A surface on which exposed hydrophobic side chains lie among charges of both signs poses an awkward problem: a binder must cover the former without stranding the latter away from water. Such a site, formed from helices, strands and loops, was presented by the non-structural maintenance of chromosomes element 1 homolog from Cunninghamellaceae. All structures and binding outcomes described here were computed by a predictive model, and none was measured.

The target sequence, possibly one domain of the protein, was: MADHTYTNAHRLFVQSLLSHQILNEDKALEIYEKVCTLANAQPTDFALFVGEINHRINEYDMALRRGHDQQSGQEVIAFVNTKPDDLAQLATRYDANQITFLRRLIEMIVMADDEAFSVRSLAAIQLGQRMEPTMTSRATEEFLDQLVADRWLVVTSSGVYGFGTRALLELAGYLRDQFPDAIKECLMCTDLVTIGERCDLQPCAVRIHLHCAEQLFVNNQRPLVCPECSTSWSRSNTIGLPQS

The starting binder was a 126-residue nanobody: QVQLQESGGGLVMTGGSLRLSCAVSGRTSSVLAIAWFRQAPGKEREFVSGMPIYSHREYSADSVKDRFTISRDKTKNTVYLQMNSLKPEDTAVYYCAASTSFGRKRSFSAEDFDYWGQGTQVTVSS

Modelled complex:
């Protein structure tokens, strides 16, 4: 074992993650242990292992990004394209009209009233009708289904679409650049908040993910006040897709 | 109330690697961010790498980007700095620091950190 930092375990893990695009951390750790066993290596430090992969693949405009599902709080890891471009990176999969539709759909989600960070299917169909060339209701529904299957969107049983975790991990740079005022960063973890809790004081910009708020107020038992402005924090003033 | 203890420093040849550890104890639940700083003789203390405790986002100075990786072991309350491809310019005392304040956004200025370790010497020889 004239071992170096990048081994067969790293290659097998990347190959596995490519087929899944995004995984819950529990599943990723199972795969990590399996590929380490196959490569006769010890699974000691997953964060370091991910860093070693990223060191190798960043030159190809790719990365593994870890994060959280903002609704469940579940830790996830995704294989992402890191090119600095906006949505143009999707042109190998979607045509130009579809990319324009997606750009406008993202804007509708981000700019939704009361920080709902969502769009109803009827509103998305109406957007399709305003496209040039027009997208039929059927074409729009098929594309929305494709966006959900490709993990860019999630949809509720009542036909409300929001950002999928892949979008929040892979398109974070785009979202930050295009919507610097409309999407807040979590006070605790600094990731974008599209589902979370907000300060009860209306002009206060503090937003905290559901899982970060649980950690802060329940697990660490901090007082139920906004950490920046000290306003009472009700835990019920939420943004984003409703909790099921 | 938060105590930080660095370890893992030492002498290494140019191109070599070291892994620093920072053990965090005391009121660990109050810690919101951890960072590594370094200070070479006659120089100002400078930011190296840091992370919000509840995030996987890593922040690094441009001079160490792609060579150094910060990581955290939640179960041991320990933060690591993996230093690869070391250069003589990396020679310094390395300090682990903790912040208990909100609103320290993405700024890793030394003045924003409340608790500091004693430091561990890293020496990179030609």
């Amino acid at each position: 074992m004239a071992d170096h930092t990048y081994t067969n375990a790293h290659r097998l893990f990347v190959q596995s993650l490519l087929s899944h695009q995004i995984l819950n951390e529990d599943k990723a750790l199972e795969i990590y242990e399996k590929v380490c066993t196959l490569a006769n290596a010890q699974p000691t430090d997953f964060a370091l292992f991910v860093g070693e992969i990223n060191h190798r693949i960043n030159e190809y405009d790719m990365a593994l990004r870890r994060g959280h599902d903002q609704q469940s709080g579940q830790e996830v890891i995704a294989f992402v394209n890191t090119k600095p471009d906006d949505l143009a990176q999707l042109a190998t999969r979607y045509d130009a009209n579809q990319i324009t539709f997606l750009r406008r759909l993202i804007e509708m989600i981000v700019m939704a009233d009361d920080e709902a960070f969502s769009v109803r299917s009827l509103a998305a169909i109406q957007l399709g009708q305003r496209m040039e060339p027009t997208m039929t209701s059927r074409a729009t529904e098929e594309f929305l289904d494709q966006l959900v299957a490709d993990r860019w969107l999630v949809v509720t049983s009542s036909g409300v679409y929001g950002f999928g975790t892949r979008a929040l991990l892979e398109l974070a740079g785009y979202l930050r650049d295009q919507f610097p005022d409309a999407i807040k960063e979590c006070l605790m973890c600094t990731d974008l908040v599209t589902i979370g809790e907000r300060c009860d004081l209306q002009p206060c910009a503090v937003r905290i993910h559901l899982h970060c708020a649980e950690q802060l107020f329940v697990n660490n038992q901090r007082p139920l006040v906004c950490p920046e402005c000290s306003t009472s924090w009700s835990r019920s003033n939420t943004i984003g897709l409703p909790q099921s | 109330q938060v105590q930080l203890q660095e370890s893992g420093g030492g002498l290494v040849m140019t191109g070599g690697s070291l892994r620093l550890s920072c053990a965090v104890s005391g009121r660990t639940s109050s810690v919101l961010a951890i960072a590594w700083f370094r200070q070479a003789p006659g120089k100002e203390r400078e930011f190296v790498s840091g992370m919000p405790i509840y995030s996987h986002r890593e922040y690094s100075a441009d001079s160490v980007k792609d060579r150094f990786t910060i990581s955290r072991d939640k179960t041991k309350n320990t933060v690591y700095l993996q230093m690869n491809s070391l250069k003589p310019e990396d020679t310094a005392v390395y300090y682990c620091a903790a912040s208990t304040s909100f609103g320290r956004k993405r700024s890793f200025s030394a003045e924003d950190f409340d608790y500091w370790g004693q430091g561990t010497q890293v020496t990179v020889s030609s």

Residues were numbered sequentially along each chain, without an antibody numbering scheme. Each candidate was derived from and compared with the current lead, initially the starting nanobody. Replacements always refer to the binder.

## Candidate 1: positions 30 and 55

The first candidate combined p.Ser30Leu in CDR1 with p.Ser55Pro in CDR2. The backbone of Ser30 had hydrogen-bonded to target Arg222, while Ser55 had rested against target Cys189 and hydrogen-bonded to its backbone. The pair was predicted to be severely damaging, and no reliable binding orientation emerged. Proline lacks both a hydroxyl and a backbone NH and may have disrupted the Cys189 contact, although the leucine could also have contributed.

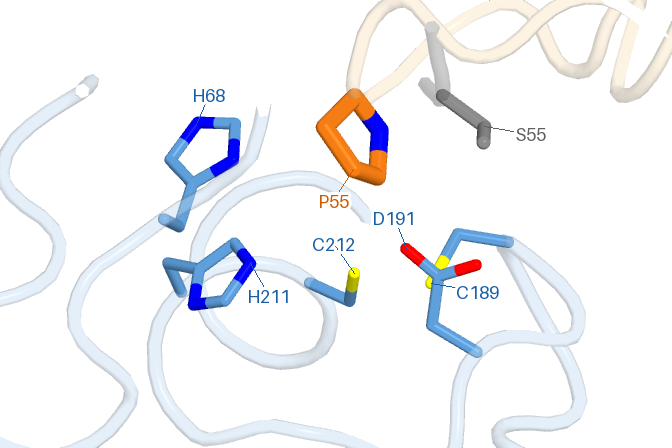
The p.Ser55Pro replacement near target His68, Cys189 and Asp191, with the old side chain gray, the new one orange and target residues blue. Dashes in these pictures mark polar contacts in a single prediction; the text goes by what most predictions agree on, which may be fewer bonds.

## Candidate 2: positions 32 and 56

Next came p.Leu32Val in CDR1 and p.His56Phe in CDR2. Leu32 had only grazed target Arg222; His56 had lain against target Arg66 and hydrogen-bonded to Glu75. The replacements were predicted to improve binding, and this candidate became the current lead. Val32 remained peripheral, but Phe56 spread across target Arg66, Gly67, His68 and Glu75, and binder Phe102 gained contact with Arg222. Broad coverage of the strand surface plausibly outweighed the lost hydrogen bond.

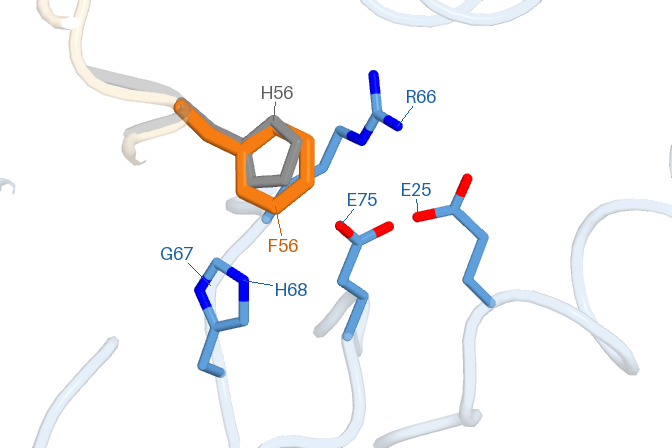
The p.His56Phe replacement beside target Arg66, Gly67, His68 and Glu75.

## Candidate 3: positions 32 and 57

Here p.Val32Tyr accompanied p.Arg57Asn in CDR2. Val32 had scarcely reached target Arg222. Arg57 had engaged target Glu185 through a salt bridge, Thr190 through hydrogen bonds and Asp191 through packing, but lay near the positive Arg176. This candidate was far more likely to bind, by the model, and both replacements were carried forward.

The nanobody settled into an altered orientation. Tyr32 lay against target Met188 and hydrogen-bonded to Arg222, Asn57 hydrogen-bonded to Asp191, and binder framework Thr69 reached target Leu48 and His55. The gain may have reflected added aromatic contact, relief of charge repulsion, or both.

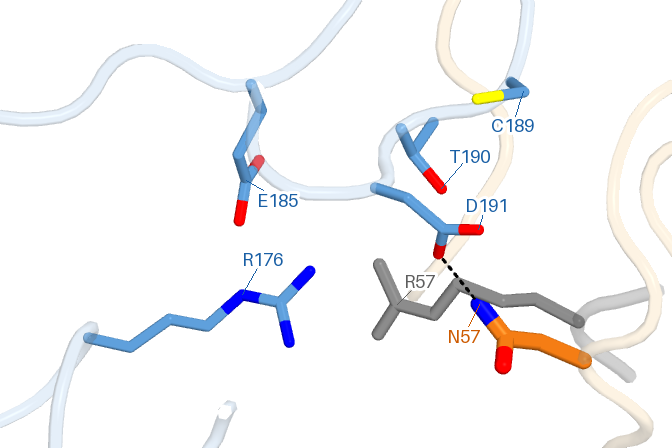
The p.Arg57Asn replacement among target Arg176, Glu185, Thr190 and Asp191.

## Candidate 4: positions 29 and 56

The CDR1 replacement p.Ser29Glu was paired with p.Phe56Thr. Ser29 had touched target Asn220 and bonded to it through its own backbone, while Phe56 had covered the strand surface. The combination was predicted to diminish binding sharply. Glu29 kept only the backbone bond. Thr56 hydrogen-bonded to the backbone of target Arg66 but no longer reached Gly67, His68 or Glu75, again suggesting that a hydrogen bond was a poor substitute for the phenyl ring.

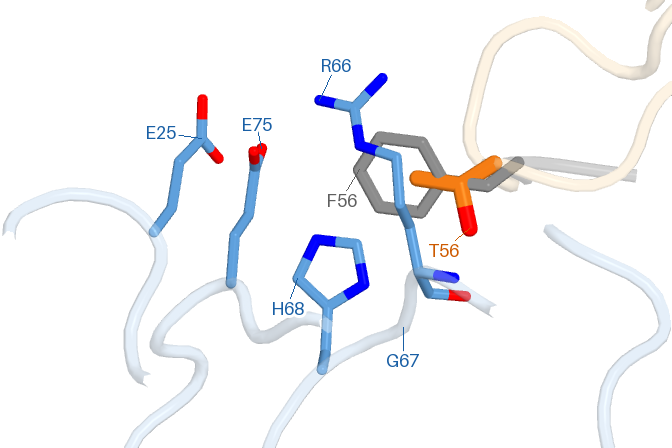
The p.Phe56Thr replacement near target Arg66, Gly67, His68 and Glu75.

## Candidate 5: positions 55 and 102

This candidate carried p.Ser55Thr and, in CDR3, p.Phe102His. Ser55 had bonded to the target Cys189 backbone, and Phe102 had occupied a largely hydrophobic patch of target Leu187, Met188, Leu216, Arg222 and Pro227. The change was predicted to be very harmful. Thr55 exchanged the Cys189 bond for one to target Asp191. His102 hydrogen-bonded to the Pro227 backbone and touched Glu228, but left the leucines and methionine, which probably suited a polar ring less well.

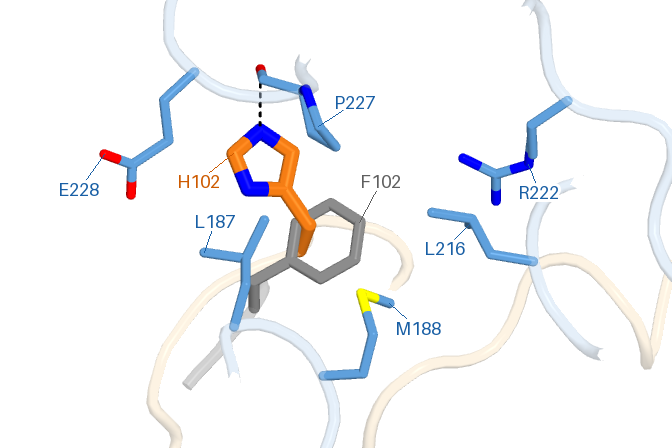
The p.Phe102His replacement near target Leu187, Met188, Leu216, Pro227 and Glu228.

## Candidate 6: positions 56 and 104

The replacement p.Phe56Met was combined with p.Arg104Tyr in CDR3. Phe56 had spanned the strand surface, whereas Arg104 had only brushed target Thr190. Together they were predicted to impair binding greatly. Met56 reached the same target residues as phenylalanine and Tyr104 met target Leu187, but binder Ser55 lost its bond to Cys189. A flexible methionine may have supported CDR2 less well than a rigid ring, though the contacts explained little of so large a decline.

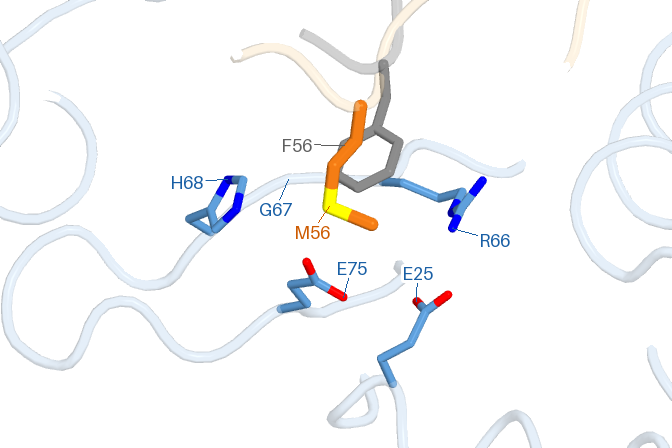
The p.Phe56Met replacement beside target Arg66, Gly67, His68 and Glu75.

## Candidate 7: positions 55 and 57

Within CDR2, p.Ser55Asp and p.Asn57Ile altered the residues that had hydrogen-bonded to target Cys189 and Asp191, respectively. By the model, this candidate was much less likely to bind, and it could not be placed on the target with confidence. Aspartate would have brought negative charge near Asp191, and the isoleucine side chain could form no hydrogen bond, so either might have unsettled the pairing of the two loops.

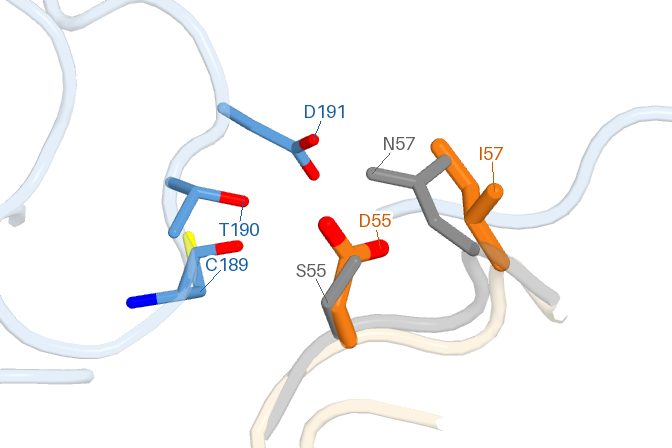
The p.Ser55Asp and p.Asn57Ile replacements, overlaid on the earlier design's pose beside target Cys189, Thr190 and Asp191.

## Candidate 8: positions 29, 55 and 102

Here p.Ser29Ala, p.Ser55Thr and p.Phe102Ser changed the residues facing target Asn220, Cys189 and the hydrophobic patch, respectively. The set was predicted to be strongly damaging. Ala29 preserved the Asn220 contacts, but Thr55 again lacked the Cys189 bond. Ser102 hydrogen-bonded to target Glu228 and, of the patch, retained only Leu187. Lost nonpolar burial was a likely cause, although the threonine shared with candidate 5 prevented a clean attribution.

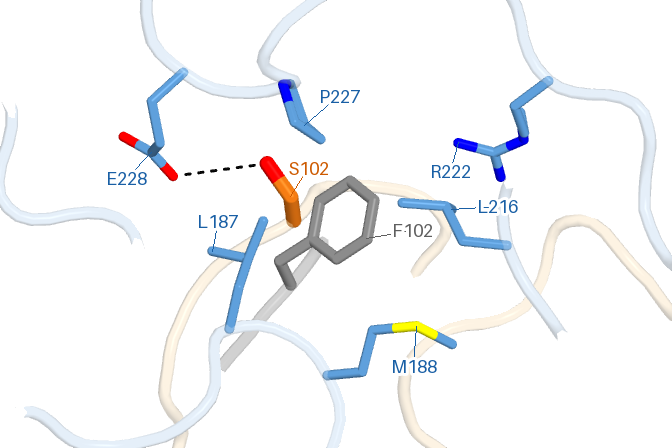
The p.Phe102Ser replacement near target Leu187, Met188, Leu216, Pro227 and Glu228.

## Candidate 9: positions 29, 54 and 55

This candidate comprised p.Ser29His, p.Tyr54Gln and p.Ser55Ile. The serines had contacted target Asn220 and Cys189, while Tyr54 in CDR2 had leaned on target Met188 and Gln215 and hydrogen-bonded to Asn220. The replacements were predicted to diminish binding substantially, and the model found no dependable arrangement for the complex. Removing an aromatic ring and the adjacent serine hydroxyl together may have deprived CDR2 of its footing.

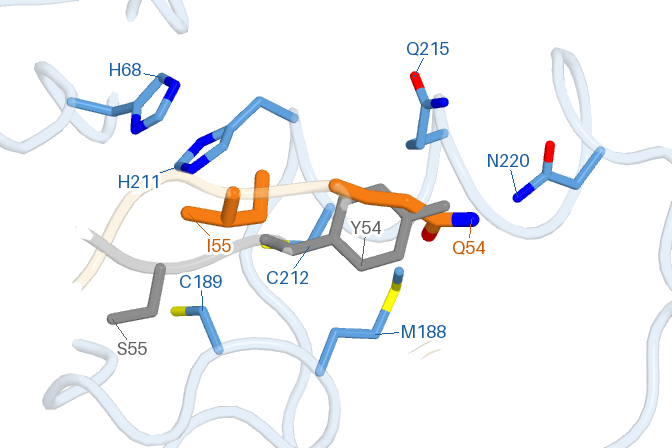
The p.Tyr54Gln and p.Ser55Ile replacements near target Met188, Cys189, Gln215 and Asn220.

## Candidate 10: positions 29, 102 and 105

The replacement p.Ser29Val joined p.Phe102Trp and p.Lys105Arg in CDR3. Ser29 had contacted target Asn220 and Phe102 the hydrophobic patch; Lys105, lying near target Arg176, had touched Thr190 and formed a salt bridge with Glu185. The combination was predicted to be highly harmful. Trp102 reached the whole patch, but Arg105 made no lasting contact and Val29 kept only its backbone bond. The framework contacts also rearranged, so the bulkier indole may have displaced the binder, though the lost salt bridge offered another explanation.

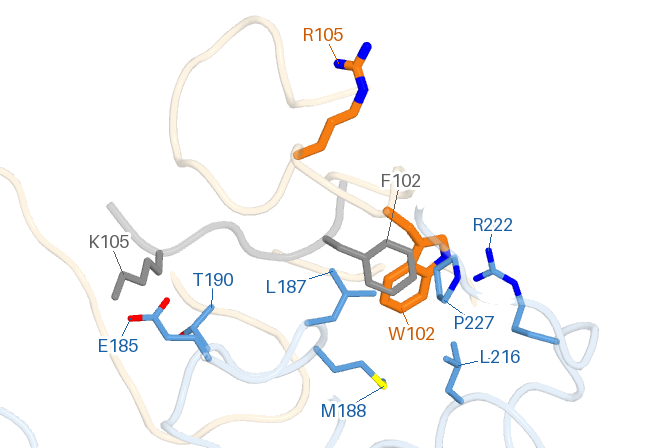
The p.Phe102Trp and p.Lys105Arg replacements near target Glu185, Leu187, Met188, Thr190 and Leu216.

## Candidate 11: positions 34, 103 and 107

In CDR1, p.Ile34Met was combined with the CDR3 replacements p.Gly103Leu and p.Ser107Glu. Only Gly103 had approached the target, skimming Leu187 and Thr190. The set was predicted to boost binding and was adopted as the current lead.

Of the new side chains, only Leu103 reached the target, faintly, at Thr190. Elsewhere, binder Asn57 gained hydrogen bonds to target Thr190 and the Cys189 backbone, binder Tyr32 switched its hydrogen bond from Arg222 to Asn220, and framework Thr69 disengaged. The benefit was therefore probably indirect, arising from how the loops were seated.

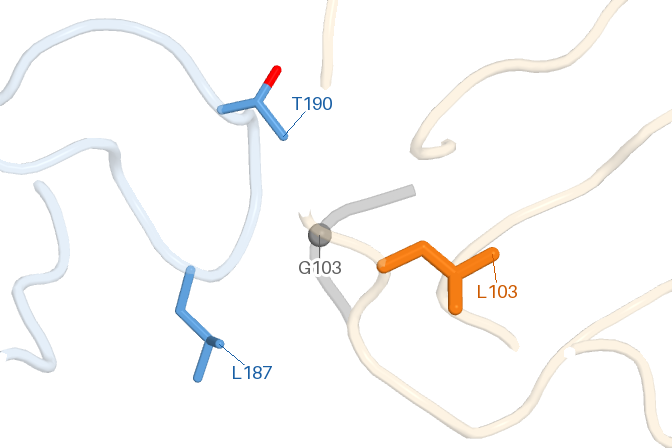
The p.Gly103Leu replacement near target Leu187 and Thr190.

## Candidate 12: positions 32 and 56

The pair p.Tyr32Arg and p.Phe56Trp followed. Tyr32 had rested on target Met188 and Leu216 while bonding to Asn220, and Phe56 still covered the strand surface. These replacements were predicted to impair binding severely. Arg32 gave up the tyrosine's contacts and sat near target Arg222, while Trp56 lost His68, and binder Phe102 lost Arg222. Repulsion between the arginines and a poorer fit of the larger ring were both plausible causes.

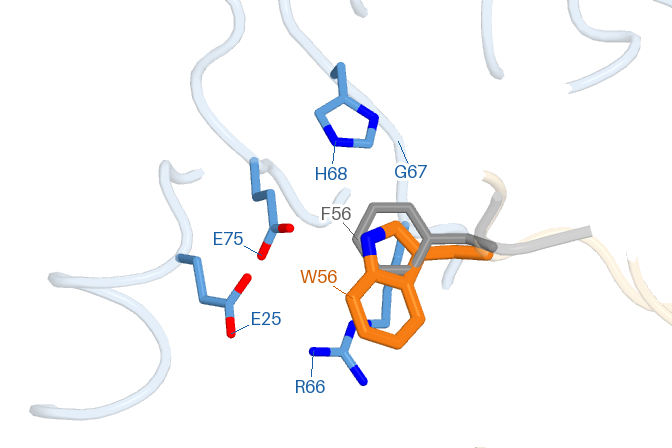
The p.Phe56Trp replacement beside target Arg66, Gly67, His68 and Glu75.

## Candidate 13: positions 55 and 59

The replacements p.Ser55Arg and p.Tyr59Glu removed residues that had hydrogen-bonded to the target Cys189 backbone and Thr190, respectively. The candidate was less likely to bind, by the model. Arg55 formed a salt bridge with target Asp191 and bonded to Thr190, but Glu59 made no persistent contact and binder Asn57 lost its hydrogen bonds. The arginine appeared to take over the partners of Asn57, compensating only partly for the network it disturbed.

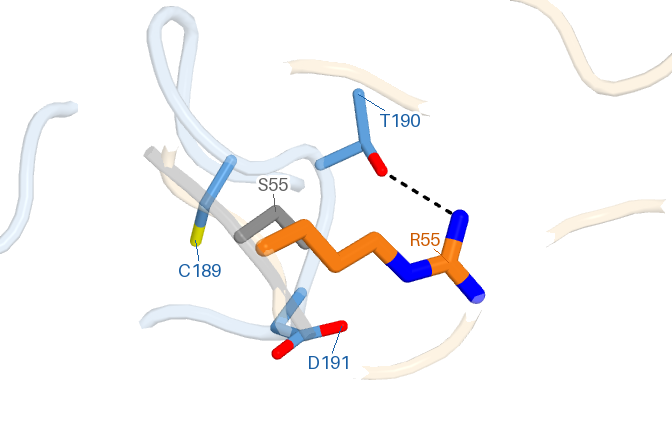
The p.Ser55Arg replacement beside target Cys189, Thr190 and Asp191.

## Candidate 14: positions 100, 108 and 112

Within CDR3, p.Thr100Pro, p.Phe108Tyr and p.Asp112Glu altered residues that had made no sustained contact with the target. The combination was predicted to be advantageous and became the current lead. The new residues likewise stayed clear of the target, so the contacts did not explain the gain. Proline may have stiffened the loop bearing Phe102, but this remained conjecture.

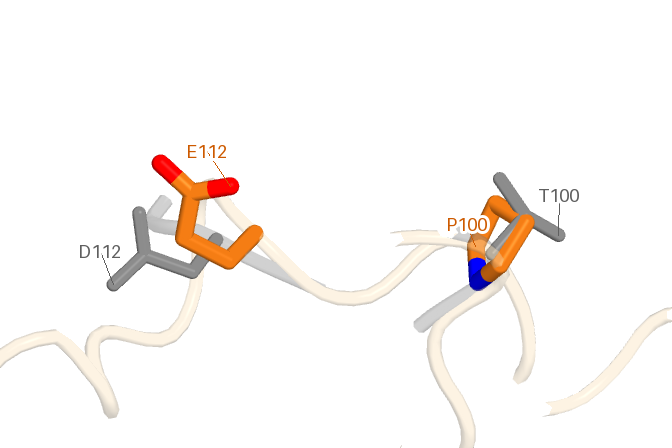
The p.Thr100Pro and p.Asp112Glu replacements, with no target residue near enough to be drawn.

## Candidate 15: positions 29, 56 and 102

This candidate combined p.Ser29Thr, p.Phe56Asp and p.Phe102Tyr. Ser29 had touched target Asn220, and the phenylalanines had covered the strand surface and hydrophobic patch. The set was predicted to be very damaging. Thr29 added a backbone bond to target Arg222, and Asp56 formed a salt bridge with Arg66 but abandoned the neighboring residues. Tyr102 lost Leu216 and Arg222. The new polar interactions apparently failed to repay the lost packing.

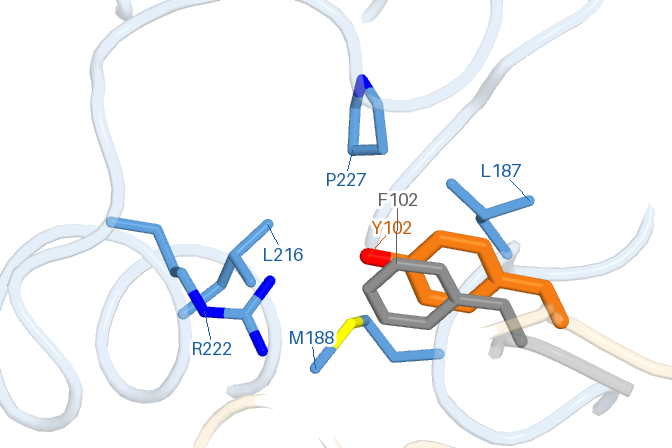
The p.Phe102Tyr replacement near target Leu187, Met188, Leu216, Arg222 and Pro227.

## Requirements of the site

Candidate 14 was the best design overall, with a confidently modelled interface, and was predicted to be far more likely to bind than the starting nanobody. It carried p.Leu32Tyr, p.Ile34Met, p.His56Phe, p.Arg57Asn, p.Thr100Pro, p.Gly103Leu, p.Ser107Glu, p.Phe108Tyr and p.Asp112Glu.

Its sequence was: QVQLQESGGGLVMTGGSLRLSCAVSGRTSSVYAMAWFRQAPGKEREFVSGMPIYSFNEYSADSVKDRFTISRDKTKNTVYLQMNSLKPEDTAVYYCAASPSFLRKREYSAEEFDYWGQGTQVTVSS

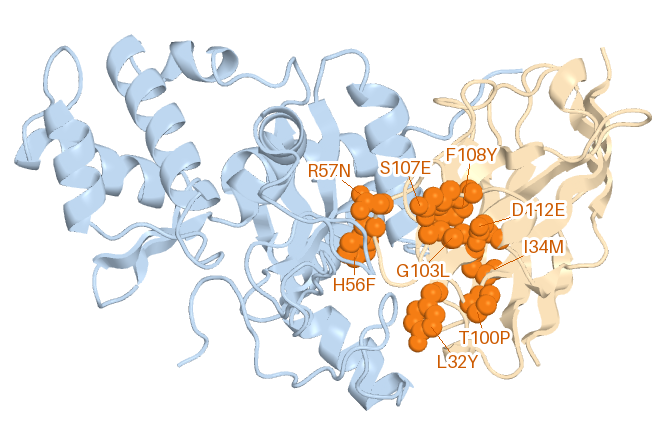
The final complex, with the target pale blue, the binder pale orange and side chains differing from the start shown as orange spheres.

Because every candidate contained several replacements, individual preferences remained inferences. The predictions favored phenylalanine at binder position 56, across target Arg66, Gly67, His68 and Glu75, and at 102, against Leu187, Met188, Leu216, Arg222 and Pro227. They favored tyrosines at 32 and 54, each combining contact with target Met188 and a hydrogen bond to Asn220. Along the target loop from Cys189 to Asp191, they favored neutral hydrogen-bonding residues: Ser55, Asn57 and Tyr59. Binder Ser29 stayed beside target Asn220, while framework Arg19 and Lys74 paired with target Asp45 and Glu75.

The predictions disfavored candidates that replaced Ser55, exchanged either phenylalanine for a smaller, larger or more polar residue, or placed arginine at position 32 near target Arg222. New salt bridges did not rescue candidates that had lost packing or hydrogen bonds. Once the aromatic and polar contacts were established, the model favored preserving them and varying the surrounding loop positions that made little or no contact with the target.